# Minibinder variants against a Bacteroidota DNA-binding response regulator

Target, a DNA-binding response regulator from Bacteroidota: METIKIAIVDDHKLVSKAIENMISYNPNFDVIMNSANGQDFLDQLRTAQDFPDVVLMDINMPIKNGIETTAELTKEFPQLKVIALTMEDHEGTIIKMLKAGAKGYLLKDMSPDILFDAIDIVHKKGIFYTDLVTQSLLKIKTEEKFMETLSDTLKDRELEFIRLACSELTYREIADQMFVSPRTIDGYRDSVFVKLNVKSRVGIVLFAIKHNLF

Starting binder: SEKRREYLRLIEENRQLMQEFIQMMNEADRRYFSREFNRIERDFRRELNDAARRQFKRNMEKLIIRAFKRLRQ

A model of the two together, with the target as the first chain:
Amino acid sequence: METIKIAIVDDHKLVSKAIENMISYNPNFDVIMNSANGQDFLDQLRTAQDFPDVVLMDINMPIKNGIETTAELTKEFPQLKVIALTMEDHEGTIIKMLKAGAKGYLLKDMSPDILFDAIDIVHKKGIFYTDLVTQSLLKIKTEEKFMETLSDTLKDRELEFIRLACSELTYREIADQMFVSPRTIDGYRDSVFVKLNVKSRVGIVLFAIKHNLF
Amino acid sequence: SEKRREYLRLIEENRQLMQEFIQMMNEADRRYFSREFNRIERDFRRELNDAARRQFKRNMEKLIIRAFKRLRQ
Repeated sequence: METIKIAIVDDHKLVSKAIENMISYNPNFDVIMNSANGQDFLDQLRTAQDFPDVVLMDINMPIKNGIETTAELTKEFPQLKVIALTMEDHEGTIIKMLKAGAKGYLLKDMSPDILFDAIDIVHKKGIFYTDLVTQSLLKIKTEEKFMETLSDTLKDRELEFIRLACSELTYREIADQMFVSPRTIDGYRDSVFVKLNVKSRVGIVLFAIKHNLF
Repeated sequence: SEKRREYLRLIEENRQLMQEFIQMMNEADRRYFSREFNRIERDFRRELNDAARRQFKRNMEKLIIRAFKRLRQ
């Protein structure tokens, strides 16, 4: 009977040991690695002969945090399935972990039964769906579709206008740099307001930083 | 009045936009940009008229470009 091999990566020794002990009561699971930070874990994997199936990854760790570690694992050891197990419930952190390649995201205060189910489901089916994960995945997908649609509708001159609007130039100075009349700049501005669904130059600049345009 | 409501709406819209920038910042920058926005808002509220509205818009644009440059560093 094959067991699921588990690694724990957590800098809090008492928490890490408690998780290991809890998992050890289930004969289907075998904790084979326990590391205090992401860099030590990566170093162990690079010389390992026996690899874990599932990694329980804390996020806030010294030296190399869980987001950075998961991103490297996804590139170098894509067969390892990472479940975030953390106290951090901020949506931005959840999204970053999912983008790094995490297959589940659990809070440390969840019941042992939920943890065991998540390990089993991630091992067998590849991802564990909670409301947190589902909501975050939908947000990622919606943003990707939005950016595709936007790139199809913005003309090159409108993109140049947006780029120059993210500077100290007045609209008159932008018009001069683009070799167009002030009336033409008013047209670009009004078109960009509609296409970006913004009401002001402040809105254009916020849009640009939020979507990493310039 | 209708104009007064429009001026107050403009303040609230820009407060919401500034908060979105602030959420991307470290603690020191959050304090700086919050204080600067509060000062700009206070100046506009002191004289809710079209001249003050134009000055508010100019000050917000300057502040937002400062925020953009800080976030790009």

All structures and binding outcomes here were predicted by computation, and nothing was measured.

## Facing the target from Arg201 to Ile209

The first mutant, p.Asn14Phe + p.Glu61Gln, scored far below the starting design. Binder Asn14 on helix 1 had only grazed target Val202, while Glu61 on helix 3 had rested against target Arg201. The mutant could not be placed reliably on the target. Added bulk at 14 or the loss of a negative charge beside the arginine may have hurt, but the two effects were not separated.

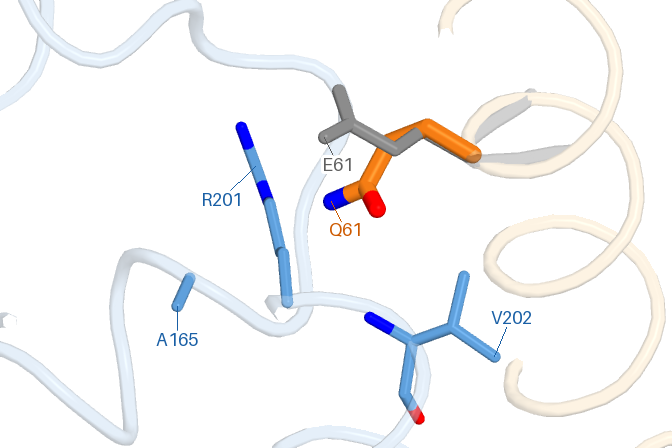
The p.Glu61Gln edit on the earlier pose near target Arg201 and Val202, with the old side chain gray, the new one orange and target residues blue. These views use one predicted model apiece and draw its polar contacts as dashes; the description keeps to bonds found in a majority of the models.

On its own, p.Phe21Ile also scored far below the start. The binder's helix 1 ring had lain across target Val205, Leu206 and Ile209, and no dependable pose emerged without it. Isoleucine is hydrophobic but shorter, so it may have covered too little of that patch with these particular neighbours.

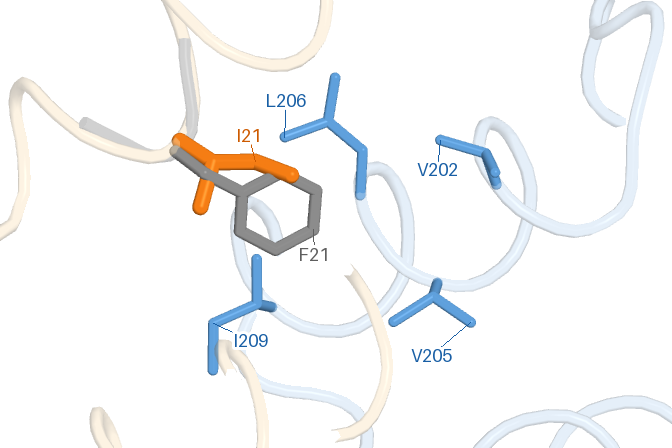
The p.Phe21Ile edit on the earlier pose, with target Val205, Leu206 and Ile209.

## The C-terminal end of helix 3

With p.Ile65Val + p.Arg72Pro, the binder scored far below the start, and its position became uncertain. Binder Ile65 had touched target Cys166, Ser167, Glu168 and Val205. Binder Arg72 had leaned on target Ile209 and Phe214 and hydrogen-bonded to the Phe214 backbone. Valine has less reach than isoleucine and proline cannot donate that bond, so either edit could have contributed.

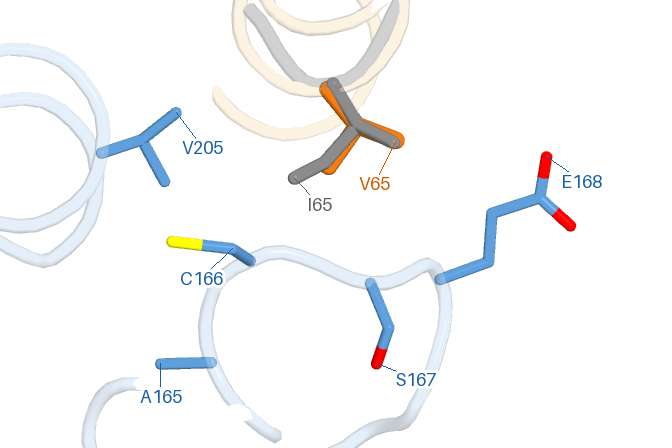
The p.Ile65Val edit on the earlier pose, beside target Cys166, Ser167, Glu168 and Val205.

The single edit p.Arg72Asn scored far below the start and gave no trustworthy pose. Asparagine can donate hydrogen bonds, but it is neutral and probably too short to lie along target Ile209 while reaching the Phe214 backbone.

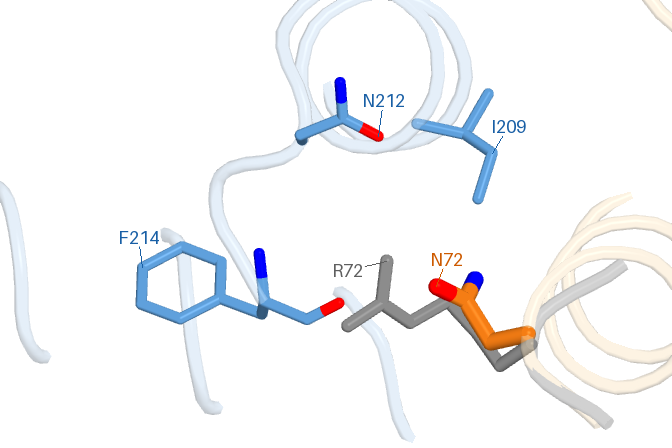
The p.Arg72Asn edit on the earlier pose, near target Ile209, Asn212 and Phe214.

## Along helix 1

Next, p.Met24Val + p.Glu61Ile scored below the start. Binder Met24 had contacted target Ile209 and Lys210, and binder Glu61 had sat against target Arg201. The new contacts were uncertain, though a shorter side chain at 24 and an uncharged one at 61 were both plausible costs.

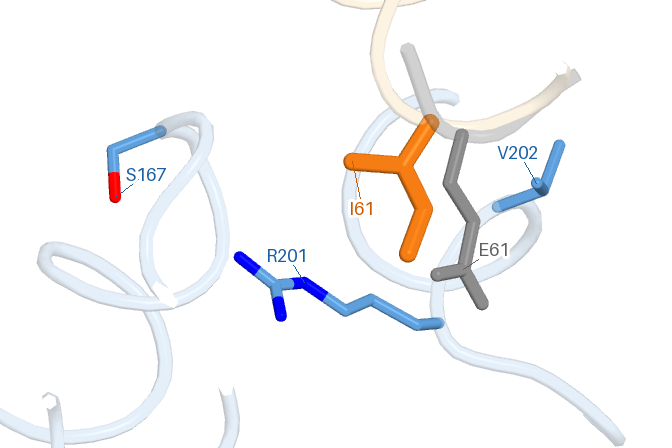
The p.Glu61Ile edit, with target Ser167, Arg201 and Val202.

The mutant p.Leu17Ile scored above the start and became the best design so far. Both side chains met target Val202 and Leu206, so the contacts did not explain the gain. Branching closer to the backbone may have fitted slightly differently in this setting. Ile17 was carried forward.

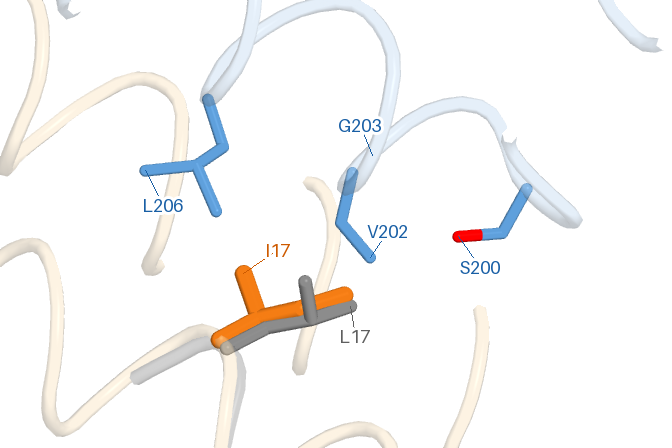
The p.Leu17Ile edit, facing target Val202 and Leu206.

Adding p.Glu13Pro gave a mutant that scored far below the Ile17 design, with no reliable placement. Binder Glu13 had formed a salt bridge with target Lys199. Proline removes that charge and tends to disrupt helices, so it may also have distorted helix 1.

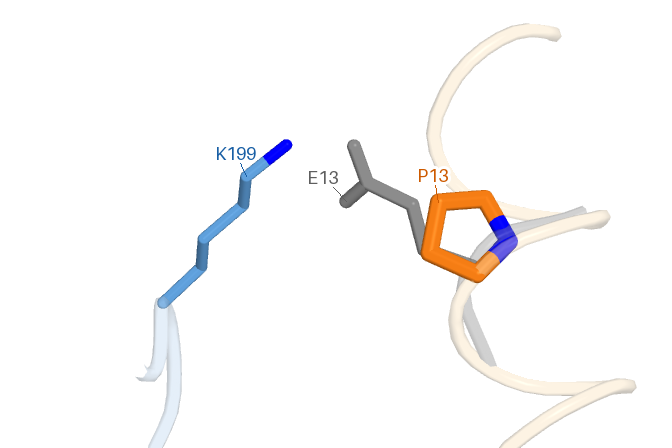
The p.Glu13Pro edit on the earlier pose, beside target Lys199.

The pair p.Phe21Ile + p.Met24Phe scored far below the best design so far. Binder Ile21 kept the old ring's contacts with target Leu206 and Ile209 but lost Val205. Binder Phe24 met target Ile209, as methionine had, while binder Arg72 lost its contact with that residue. In this background, the new ring apparently did not make up for the packing lost elsewhere.

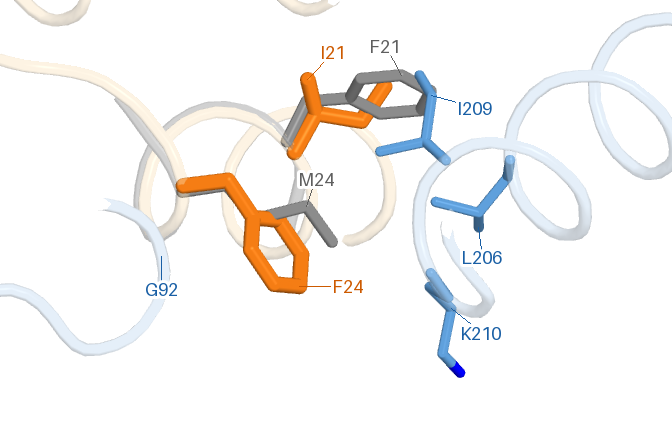
The p.Phe21Ile + p.Met24Phe edits near target Leu206, Ile209 and Lys210, with the old binder laid onto the new pose.

## Helix 3 and the charged edges

Combining p.Phe68Tyr + p.Arg72Pro left the binder scoring far below the Ile17 design, without a credible pose. Binder Phe68 had nestled among target Cys166, Val205 and Ile209, a nonpolar site that might accommodate a hydroxyl poorly. However, proline again removed the side chain that bonded to target Phe214, so tyrosine could not be blamed alone.

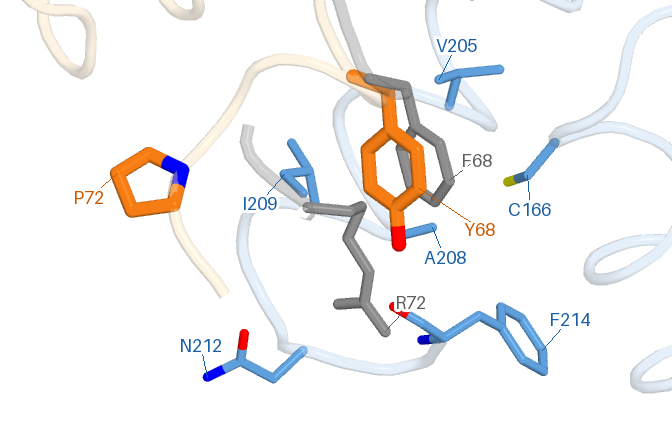
The p.Phe68Tyr + p.Arg72Pro edits on the earlier pose, with target Cys166, Val205, Ile209 and Phe214.

The triple mutant p.Glu13Gln + p.Glu61Asp + p.Lys69Arg scored far below the best design so far. Binder Glu13 and Lys69 had made salt bridges to target Lys199 and Glu168, respectively, and binder Glu61 had touched target Arg201. Glutamine drops a charge, aspartate shortens the reach and arginine reshapes the charged tip. Any of these might have upset the pairings, but the pose was too uncertain to tell.

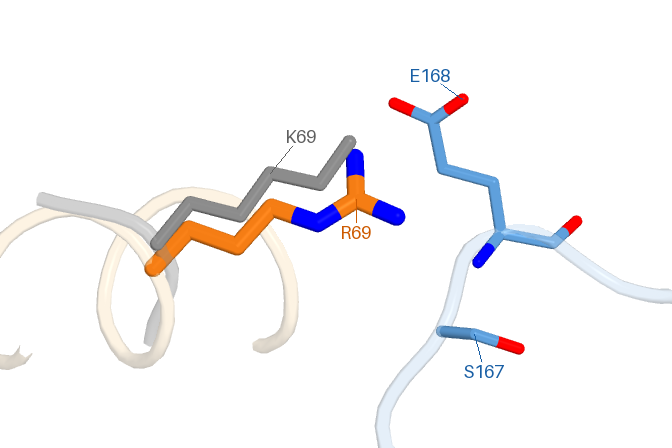
The p.Lys69Arg edit on the earlier pose, next to target Ser167 and Glu168.

## The target helix from Val202 to Lys210

The mutant p.Met24Arg + p.Ile64Ala scored above the Ile17 design, and both edits were carried forward. Where binder Met24 had rested on target Ile209, arginine only brushed His90, Ile209 and Lys210. On helix 3, binder Ala64 still met target Val202 and Val205 despite its smaller size. The contacts offered no clear reason for the gain. Alanine may have let the helices settle together more comfortably, but neither edit was tested alone.

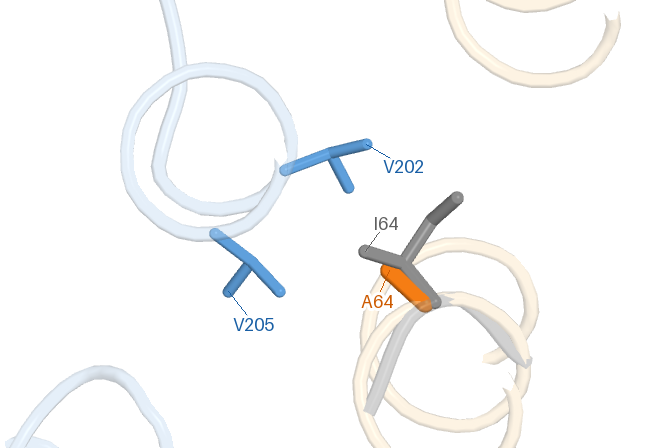
The p.Ile64Ala edit against target Val202 and Val205, with the old binder laid onto the new pose.

From there, p.Ile17Leu + p.Phe21Ile + p.Arg24Phe scored above the best design so far and replaced it. Binder Phe24 lay against target Ile209 and Lys210, which arginine had only skimmed. Binder Leu17 kept target Val202 but lost Leu206, and binder Ile21 kept target Leu206 and Ile209 but lost Val205. Elsewhere, binder Ile65 also left Val205, while Arg72 gained a hydrogen bond to the backbone of target Ala208.

The same Ile21 and Phe24 had fared badly alongside Ile17 and Ile64. Here their partners were Leu17 and Ala64, so the difference lay at one or both of those positions. The hydrophobic side chains probably had to fit as a set.

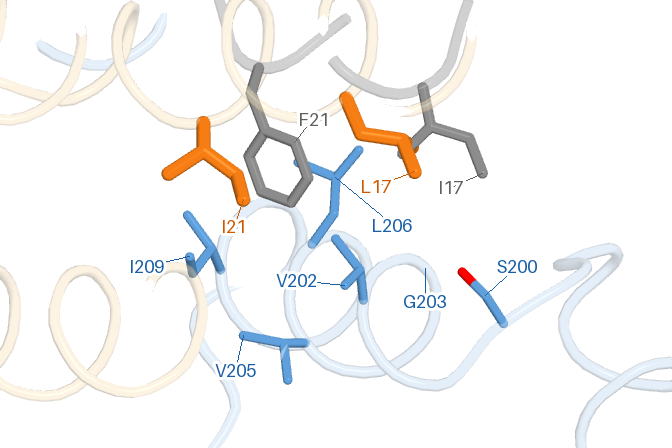
The p.Ile17Leu + p.Phe21Ile edits, with target Val202, Val205, Leu206 and Ile209.

## Helix 3 and its neighbours on helix 1

Against this new reference, p.Glu20Ile + p.Ile65Met + p.Phe68Trp scored far below, and its placement was unresolved. Binder Glu20 had touched target Leu206 and formed a salt bridge with Lys210, which isoleucine cannot make. Binder Ile65 had covered target Cys166 through Glu168, and Phe68 had fitted among target Cys166, Val205, Ala208 and Ile209. Tryptophan may have crowded that site, although all three edits were suspects.

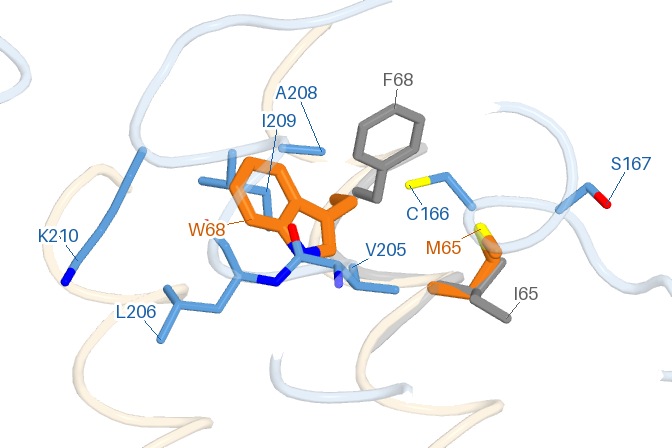
The p.Ile65Met + p.Phe68Trp edits on the earlier pose, near target Cys166, Ser167, Val205 and Ile209.

The edit p.Arg53Gln scored about level with the best design so far and was not kept. Neither side chain at this helix 3 position made lasting contact with the target, which probably explained the tolerance. Farther along, binder Arg72 gained packing against target Phe214 and lost its bond to Ala208.

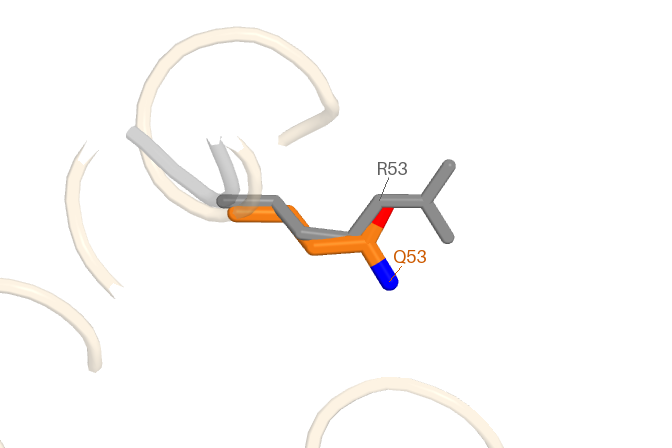
The p.Arg53Gln edit, with no target residue near enough to draw.

Tried alone, p.Ile65Met scored below the best design so far. Methionine kept the contact with target Ser167 and reached Arg201, but gave up Cys166 and Glu168. Binder Arg72 also lost its bond to target Ala208. Compact, branched isoleucine seemed to suit this junction of helix and loop better than a flexible chain.

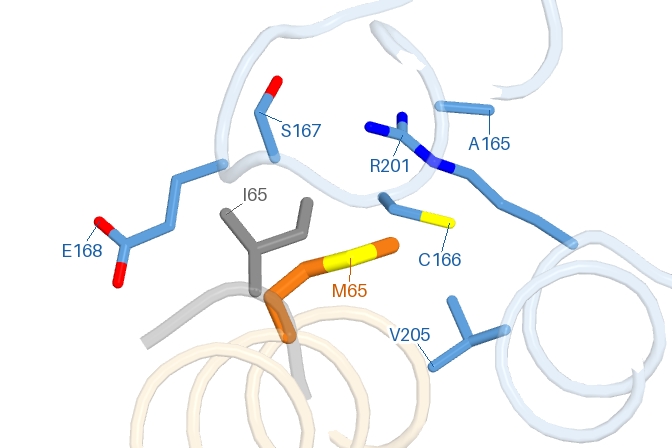
The p.Ile65Met edit, with target Cys166, Ser167, Glu168 and Arg201.

The combination p.Ile21Glu + p.Leu71Lys + p.Arg72Lys scored far below the best design so far. Binder Glu21 still touched target Leu206 and Ile209 and added Lys210. Binder Lys71 kept leucine's contact with target Ile209 and added hydrogen bonds to its backbone and to Asn212. Binder Lys72 lay against target Phe214 and bonded to its backbone, but lacked arginine's bonds to Ala208 and Leu213.

Other contacts shifted too: binder Leu17 moved from target Val202 to Leu206, and binder Glu20 and Phe24 lost target Leu206 and Ile209, respectively. The new hydrogen bonds probably could not offset a charge on the hydrophobic patch and the loss of arginine's forked tip.

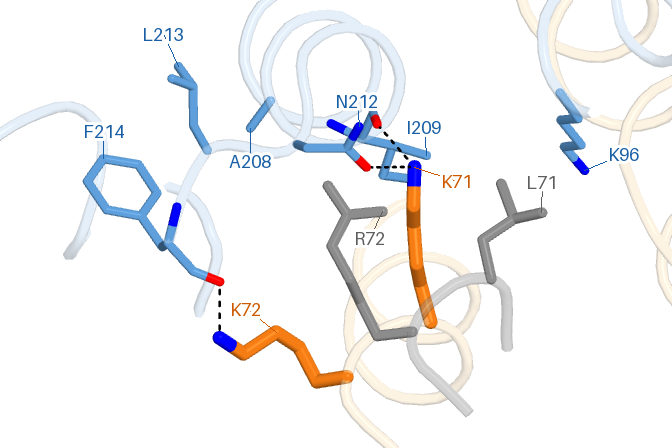
The p.Leu71Lys + p.Arg72Lys edits, with target Ala208, Ile209, Asn212, Leu213 and Phe214.

## The whole interface

The best design overall differed from the start by p.Phe21Ile + p.Met24Phe + p.Ile64Ala. It scored far above the start, and its interface was predicted with confidence.

Its sequence: SEKRREYLRLIEENRQLMQEIIQFMNEADRRYFSREFNRIERDFRRELNDAARRQFKRNMEKLAIRAFKRLRQ

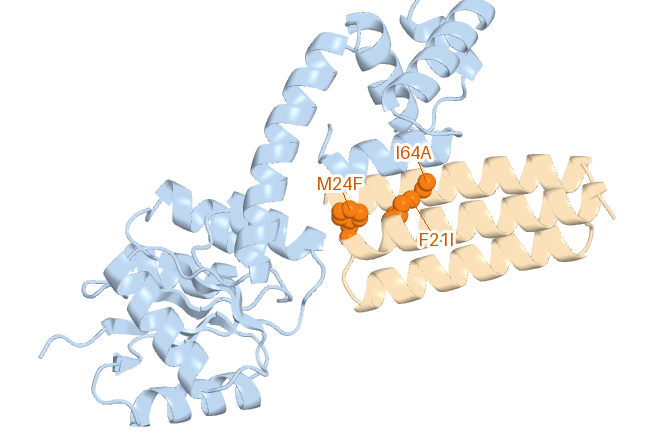
The final complex, with the target pale blue, the binder pale orange and side chains that differ from the start as orange spheres.

The predictions favored a hydrophobic binder face over target Val202, Val205, Leu206 and Ile209. It comprised aliphatic residues at 17, 21 and 71, phenylalanines at 24 and 68, and a small alanine at 64, with branched Ile65 beside target Cys166. Positions 17, 21, 24 and 64 were best judged together, since Ile21 and Phe24 scored well in only one of the backgrounds tried.

Around that face, the favored design kept binder Glu20, Glu61 and Lys69 opposite target Lys210, Arg201 and Glu168, respectively, and binder Arg72 bonding to the target's C-terminal backbone. The predictions argued directly against proline at 13, methionine at 65 and asparagine at 72. Combined edits also suggested, less firmly, avoiding a charge at 21, a larger ring at 68 and replacements for Glu61.